Recognition of a Marinococcus halophilus dimethylglycine dehydrogenase by a helical minibinder

A binder approaching this site on dimethylglycine dehydrogenase from Marinococcus halophilus meets two kinds of chemistry. Nonpolar side chains on strands and a helix lie beside loops bearing charged groups and exposed backbone. Covering the former releases water, while covering the latter costs hydrogen bonds unless the binder replaces them.

Target sequence: MKIAFLLFNQMTSLDFVGFYDSVTRLQTMGYCPDLSWDICALEENVSDDRGIHYHIETVQPPLAAYDMVFVPGGIGTRKLKDDKTFTDWLSTAQAVPIKVSVCTGSLLFGGAGFLHDRQATTNPSALDLLGEYTEKAQAKRIVQDVKSDTIITGGGVAASIDLGLYVCEFLSDRQTALVIADKMDYPYYF

Starting binder, 63 residues: SRFDLELMLFKKMVRNLPDYSPEDRESIKEAVEEFVEKHKNDPEKRALVEELDKEMKEAMAKV

Backbone model:
Amino acid sequence: MKIAFLLFNQMTSLDFVGFYDSVTRLQTMGYCPDLSWDICALEENVSDDRGIHYHIETVQPPLAAYDMVFVPGGIGTRKLKDDKTFTDWLSTAQAVPIKVSVCTGSLLFGGAGFLHDRQATTNPSALDLLGEYTEKAQAKRIVQDVKSDTIITGGGVAASIDLGLYVCEFLSDRQTALVIADKMDYPYYF
Amino acid sequence: SRFDLELMLFKKMVRNLPDYSPEDRESIKEAVEEFVEKHKNDPEKRALVEELDKEMKEAMAKV
């Protein structure tokens, strides 16, 4: 299994690292030893919303070869959901079987055309805006929708860890997710 | 392969079917039926998707 973590300017870094740190433990702790990932963006240098700089080695790859794509949220999503360059790139993930977002990252899925008739969530403050892309927006911390692909969307920033552990359970089992949560000293996944 | 991943995901969902809402169970059933239809004429995949279809029907009967 290969994951694309999609980074962009003005994202919330905790959205990324909360999910990244939990999910990548599937590999580092030996539960899914074949798990691999790329950290991807449209350009080599990405800054979060508060002065963290990421150097990106995997620039604008076609996403169709990945098994999962992940998008964080942040204030940058407000413009990026309408940016043709980004949404055309994200749309190359159409056939990717697992699509995951946290916070306002689901607005990027909306901009790429993935949310027609799909259940989804976002940061609670953005639920009305998510409603522009789907009539099935949900006020829940984690929402899973299954069709030919699976879309898993999480709520606010701290929900990135819950979402990562949910995906650990989804890809392995509940016991794996509970062991990882304990290793992270995270008491809100049970 | 992509087929093997999707098959694994559907088998896990069907195994856990009682944990889903009635609406989500129906969505999973429809997704499984579509996946079976897509692959049922492939000799290498037919037995695997027929087994999945049987498991789905048995799981729905128990909820």
């Amino acid at each position: 299994m290969k994951i694309a973590f999609l980074l962009f300017n003005q994202m919330t870094s905790l959205d990324f690292v909360g999910f990244y740190d939990s999910v990548t433990r599937l590999q580092t702790m030996g539960y899914c030893p074949d798990l691999s990932w790329d950290i991807c963006a449209l350009e080599e240098n990405v800054s979060d919303d508060r002065g963290i700089h990421y150097h990106i080695e995997t620039v604008q790859p076609p996403l169709a070869a990945y098994d999962m794509v992940f998008v964080p949220g942040g204030i940058g999503t407000r413009k990026l959901k309408d940016d043709k360059t980004f949404t055309d790139w994200l749309s190359t993930a159409q056939a990717v079987p697992i699509k995951v977002s946290v916070c306002t990252g689901s607005l990027l899925f909306g901009g790429a055309g993935f949310l027609h008739d799909r259940q989804a969530t976002t940061n609670p403050s953005a639920l009305d805006l998510l409603g522009e892309y789907t009539e099935k927006a949900q006020a829940k911390r984690i929402v899973q929708d299954v069709k030919s692909d699976t879309i898993i969307t999480g709520g606010g920033v701290a929900a990135s860890i819950d979402l990562g552990l949910y995906v650990c359970e989804f890809l392995s089992d509940r016991q794996t997710a509970l062991v990882i949560a304990d290793k992270m000293d995270y008491p809100y996944y049970f | 392969s992509r087929f093997d991943l999707e098959l694994m995901l559907f088998k896990k969902m069907v195994r856990n079917l009682p944990d889903y809402s009635p609406e989500d169970r129906e969505s999973i059933k429809e997704a499984v039926e579509e996946f079976v239809e897509k692959h049922k004429n492939d000799p290498e995949k037919r037995a695997l998707v027929e087994e999945l279809d049987k498991e789905m029907k048995e799981a729905m009967a128990k909820v």

All structures and binding outcomes here are predictions, not measurements. Each design is made from, and compared with, the best one so far, called the parent.

1. Per the model, M8Y probably enhances recognition of the target. Met8, in the binder's first helix, has no lasting partner, whereas Tyr8 hydrogen-bonds to the backbone of target Leu171 and Ser172. Binder Lys12 also gains a bond to the backbone of target Glu169. The rigid ring plausibly delivers its hydroxyl to unsatisfied peptide groups on this target helix. The design becomes the parent.

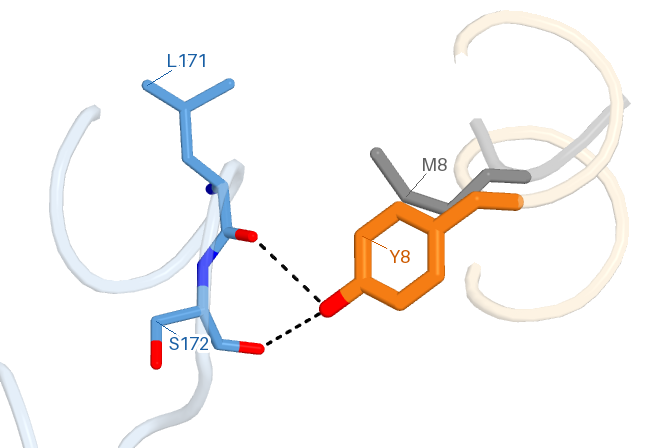
M8Y beside target Leu171 and Ser172, with the old side chain gray, the new one orange and target residues blue. Here and below, any dashes link polar atoms that lie close in one sampled model; the text follows the consensus of the predictions, so the two can differ.

2. Adding S27M to the binder should make binding weaker. Ser27, in the second helix, only grazes target Val146, while Met27 lies against both Asp145 and Val146. The added contact does not pay, perhaps because a flexible nonpolar chain must be immobilized beside a carboxylate that prefers water. Ser27 stays.

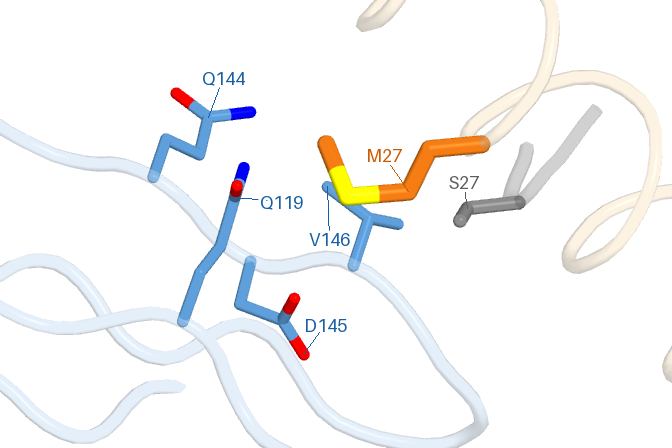
S27M with target Gln119, Gln144, Asp145 and Val146.

3. Y8F yields a binder predicted to grip the target less firmly than the parent does. Phe8 merely brushes target Leu171, and the hydrogen bonds from this position to the Leu171 and Ser172 backbone disappear. Since the side chains differ only by a hydroxyl, that group probably accounts for the advantage of Tyr8, which is retained.

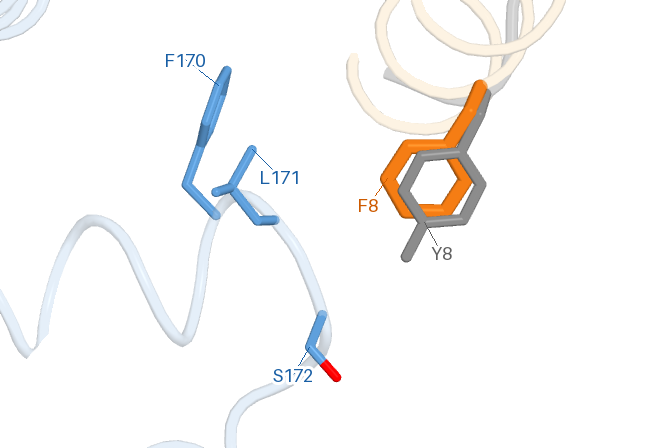
Y8F with target Phe170, Leu171 and Ser172.

4. If D4E is introduced, the computed verdict for binding is essentially no change. Neither Asp4 nor Glu4, in the first helix, engages the target persistently. An extra methylene preserves the charge and apparently brings no partner within reach, so the parent stands.

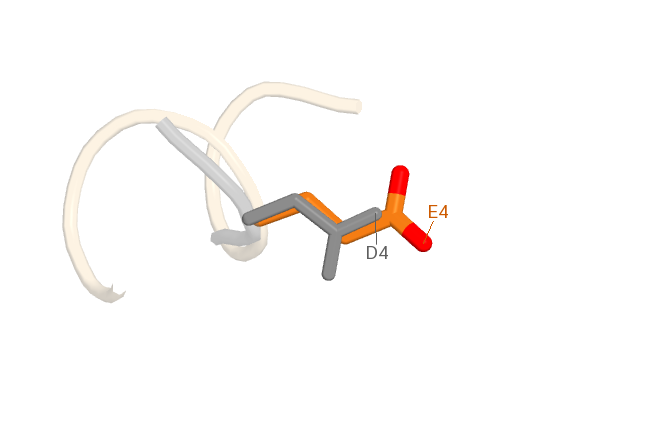
D4E, with no target residue near enough to be drawn.

5. With R2Q, predicted binding comes out far weaker than for the parent. Arg2, at the start of the first helix, hydrogen-bonds to the backbone of target Ala64, Tyr66 and Ala95, forms a salt bridge with Asp67 and rests against Pro97. With Gln2, the binder cannot be placed reliably on the target. A neutral amide seems a poor replacement for guanidinium among these loops, although the uncertain structure leaves the cause open. Arg2 remains in the parent.

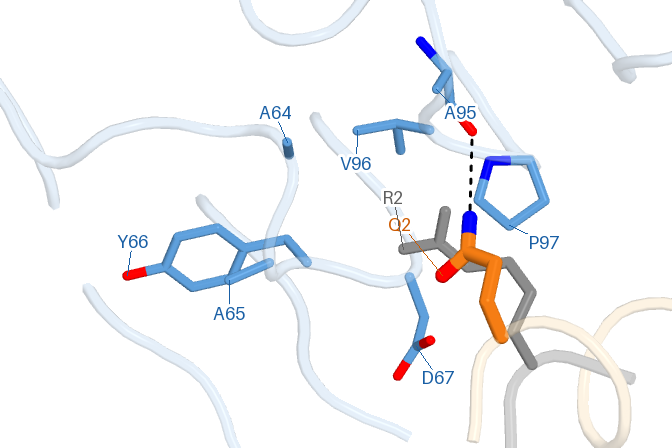
R2Q with the target loops spanning Ala64 to Asp67 and Ala95 to Pro97.

6. Per the model, R2H together with L48E probably enhances recognition by a large margin. His2 keeps the bond to the backbone of target Ala64 and the contact with Pro97, and a hydrogen bond replaces the salt bridge to Asp67. The bonds to target Tyr66 and Ala95 lapse, while binder Ser27 gains one to the backbone of target Val146. Position 48, in the third helix, stays clear of the target as either Leu or Glu. A compact imidazole may seat well between the loops, and Glu48 may benefit the binder's own surface, but neither substitution can be credited alone. Both are carried forward.

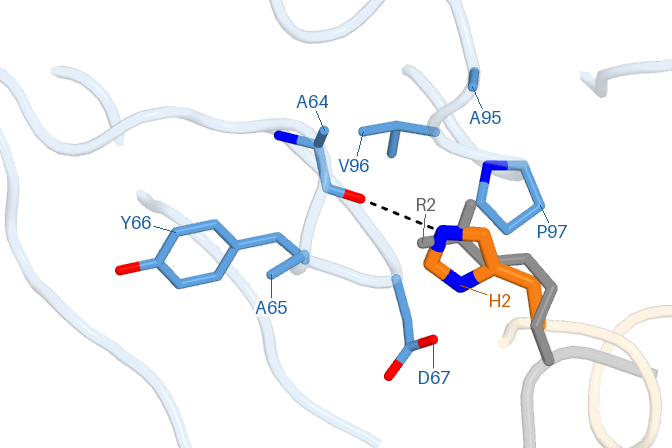
R2H with the target loops that carry Ala64, Tyr66, Asp67, Ala95 and Pro97.

7. Adding E6K to the binder should make binding tighter. Glu6, in the first helix, leans on target Pro97; Lys6 does the same and adds a hydrogen bond to the backbone of target Ser148. An ammonium group can donate to a carbonyl, as a carboxylate cannot, which may explain the gain. Nearby, binder Leu5 now reaches target Pro97, and His2 exchanges its bonds to target Ala64 and Asp67 for one to the Tyr66 backbone. This design becomes the parent.

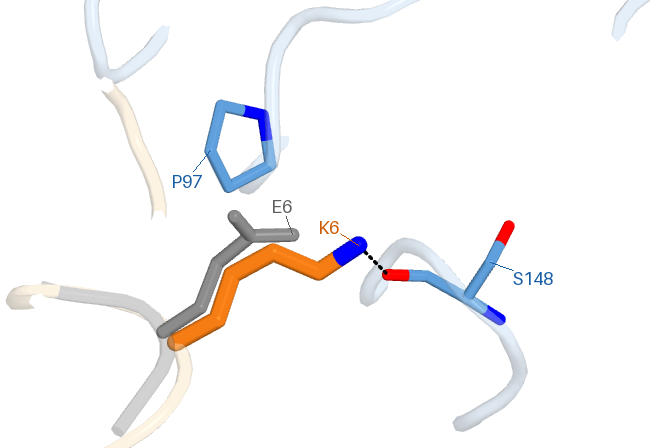
E6K with target Pro97 and Ser148.

8. R15A yields a binder expected to grip the target about as firmly as the parent does. Position 15, in the first helix, forms no sustained contact as either arginine or alanine, so its charge and length appear dispensable for recognition. With nothing gained, Arg15 is kept.

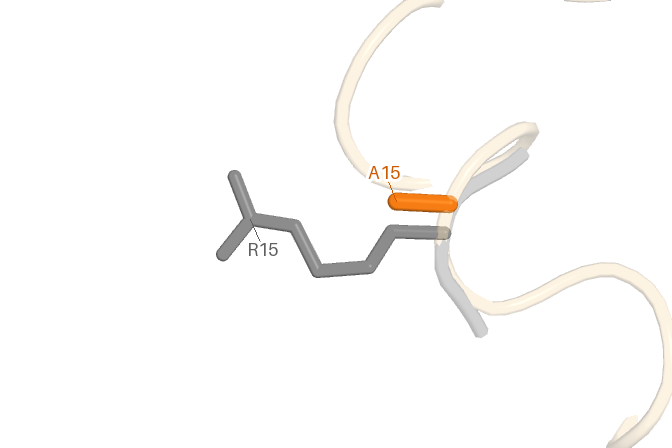
R15A, with no target residue close enough to be shown.

9. If F10E and I28L are introduced, the computed verdict is severe impairment. Phe10, in the first helix, lightly touches target Val146 and Lys147, and Glu10 loses even that. In the second helix, Ile28 sits snugly against target Val146, which Leu28 only skims. A charge replacing an aromatic ring and a shifted methyl branch could each loosen this nonpolar junction, but their effects cannot be separated. Neither is adopted.

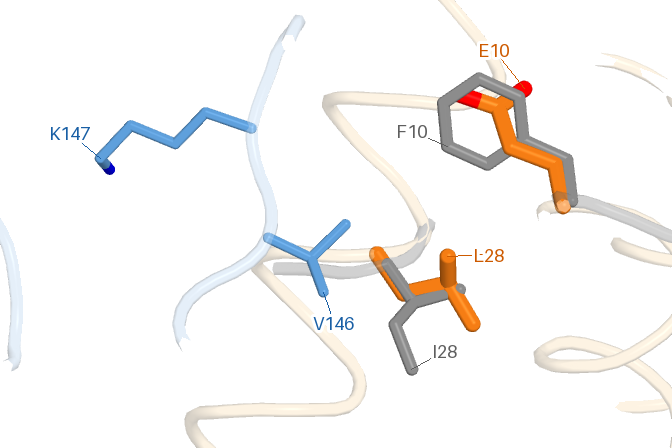
F10E and I28L with target Val146 and Lys147.

10. With H2K, modelled binding comes out weaker than for the parent. His2 here bonds to the backbone of target Tyr66 and Ala95. Lys2 bonds to that of Ala64 and Tyr66 instead, and both side chains meet Pro97. Positive charge alone therefore seems insufficient: a planar donor may bridge the two loops better than a flexible amine does. His2 stays.

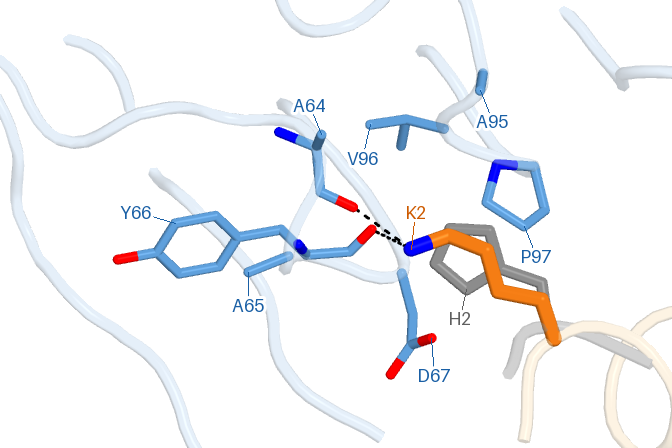
H2K with the target loops containing Ala64, Tyr66, Ala95 and Pro97.

11. Per the model, H2Y combined with L9M probably impairs recognition greatly. The substitutions remove His2 from the target's loops and Leu9, in the first helix, from its seat against target Ile98 and Phe170. No dependable arrangement of the complex emerges. Tyrosine may be too bulky, or methionine too pliant, but the result does not say which matters. The parent is unchanged.

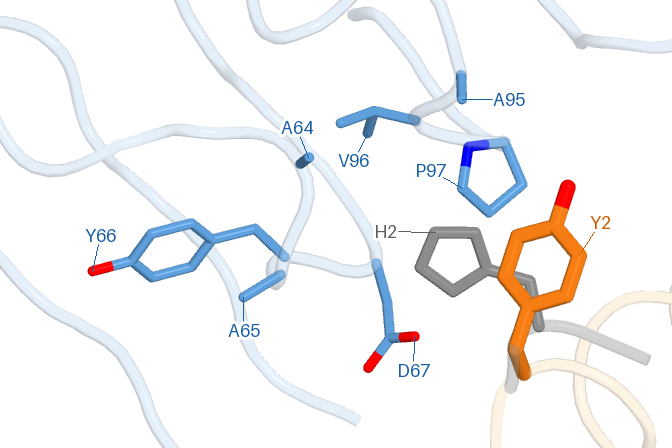
H2Y with target Ala64 to Asp67 and Ala95 to Pro97.

12. Adding L9F to the binder should make binding much weaker. Phe9 retains leucine's contacts with target Ile98 and Phe170 and extends to Met1 and Leu171, but binder Tyr8 loses its bond to the backbone of target Leu171. The larger ring probably overfills the space and displaces its neighbor, so wider nonpolar contact comes at the expense of fit. Leu9 is retained.

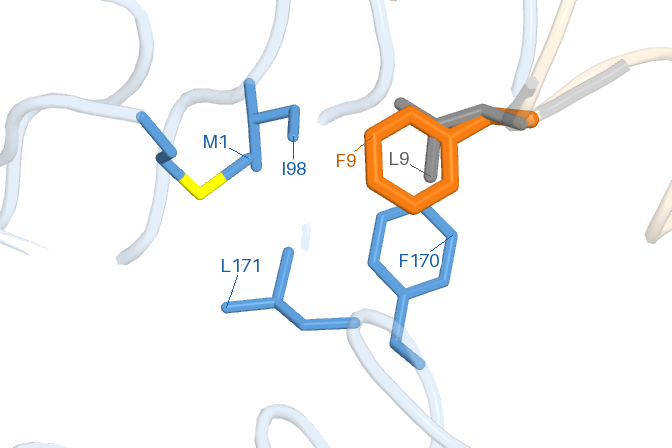
L9F with target Met1, Ile98, Phe170 and Leu171.

13. K6E with D24S yields a binder predicted to grip far less firmly than the parent does. Glu6 still meets target Pro97 but lacks the bond to Ser148, and the shifts of binder His2 and Leu5 seen in design 7 are reversed. In the second helix, Ser24 loses the hydrogen bond that Asp24 makes to target Gln119. The drop exceeds the earlier gain from E6K alone, suggesting that Asp24 also contributes. Both substitutions are discarded.

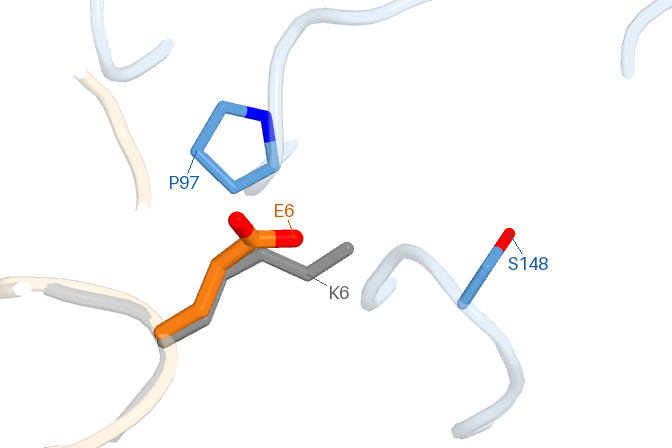
K6E with target Pro97 and Ser148.

14. If L9P and E34Q are introduced, the computed verdict is a steep loss of binding. In the parent, Leu9 covers target Ile98 and Phe170, and Glu34, in the second helix, just reaches target Ser148. The substituted binder finds no credible placement. Proline lacks the amide hydrogen that a helix needs, making it the likelier cause, though E34Q is not tested alone. The parent stands.

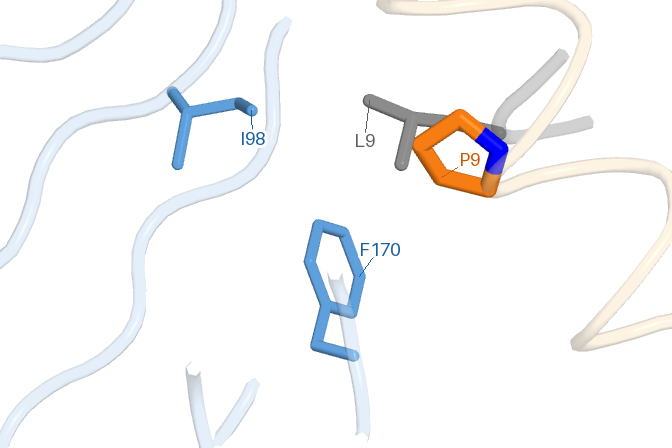
L9P with target Ile98 and Phe170.

15. With F10Y and E34D, predicted binding comes out about equal to the parent's. Tyr10 replaces the glancing contacts of Phe10 with a hydrogen bond to the backbone of target Lys147, while the shorter Asp34 withdraws from target Ser148. The changes may offset each other, or the new bond may only repay the cost of shedding water. Neither is carried forward.

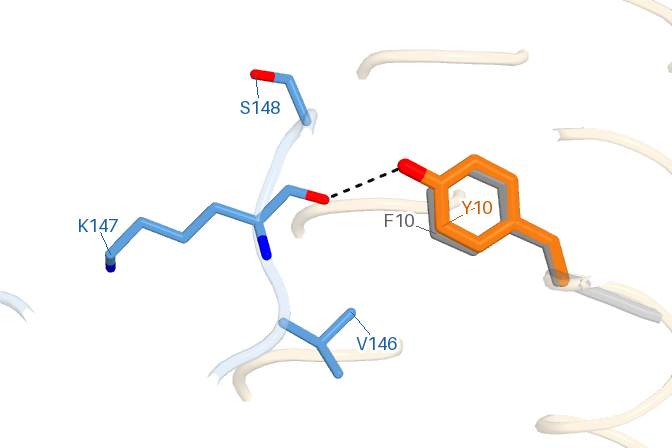
F10Y with target Val146, Lys147 and Ser148.

The best binder overall is design 7, which carries R2H, E6K, M8Y and L48E. It is predicted to bind far better than the starting design, and its interface is modelled with confidence.

Final binder: SHFDLKLYLFKKMVRNLPDYSPEDRESIKEAVEEFVEKHKNDPEKRAEVEELDKEMKEAMAKV

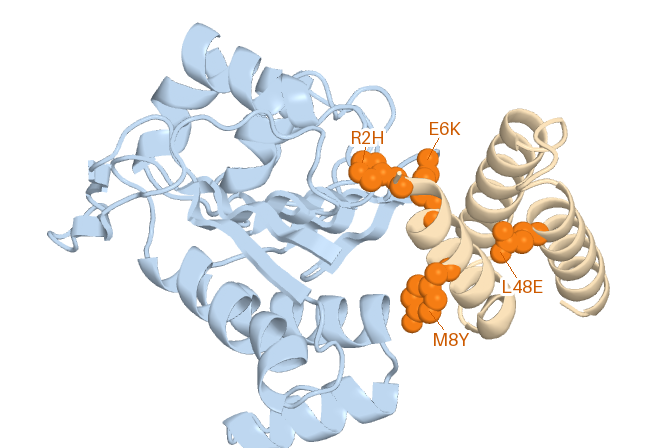
The final complex, with the target pale blue, the binder pale orange and side chains that differ from the start shown as orange spheres.

For this target, the predictions favor a closely fitted nonpolar center. Binder Leu9 covers target Ile98 and Phe170, Met13 meets Val146 and Phe170, and Leu5 lies against Met1, Asp67 and Pro97. From the second helix, Ile28 and Ala31 meet target Val146 and Lys147, respectively. Of these binder residues, Leu5, Met13 and Ala31 are never varied.

Around that center, the predictions favor donors directed at the target's backbone: binder His2 (gained alongside Glu48) toward Tyr66 and Ala95, Lys6 toward Ser148, Tyr8 toward Leu171, and the unvaried Lys12 toward Glu169 and Ser172. Binder Asp24 appears worth keeping as a partner for target Gln119.

The predictions disfavor glutamine or lysine at binder position 2, loss of the hydroxyl at 8, phenylalanine at 9 and methionine at 27. Proline within the first helix and the pairs F10E with I28L and H2Y with L9M also look best avoided. Positions 4 and 15 tolerate the substitutions tried. Added contact is favored only when its shape and polarity suit the surface it covers.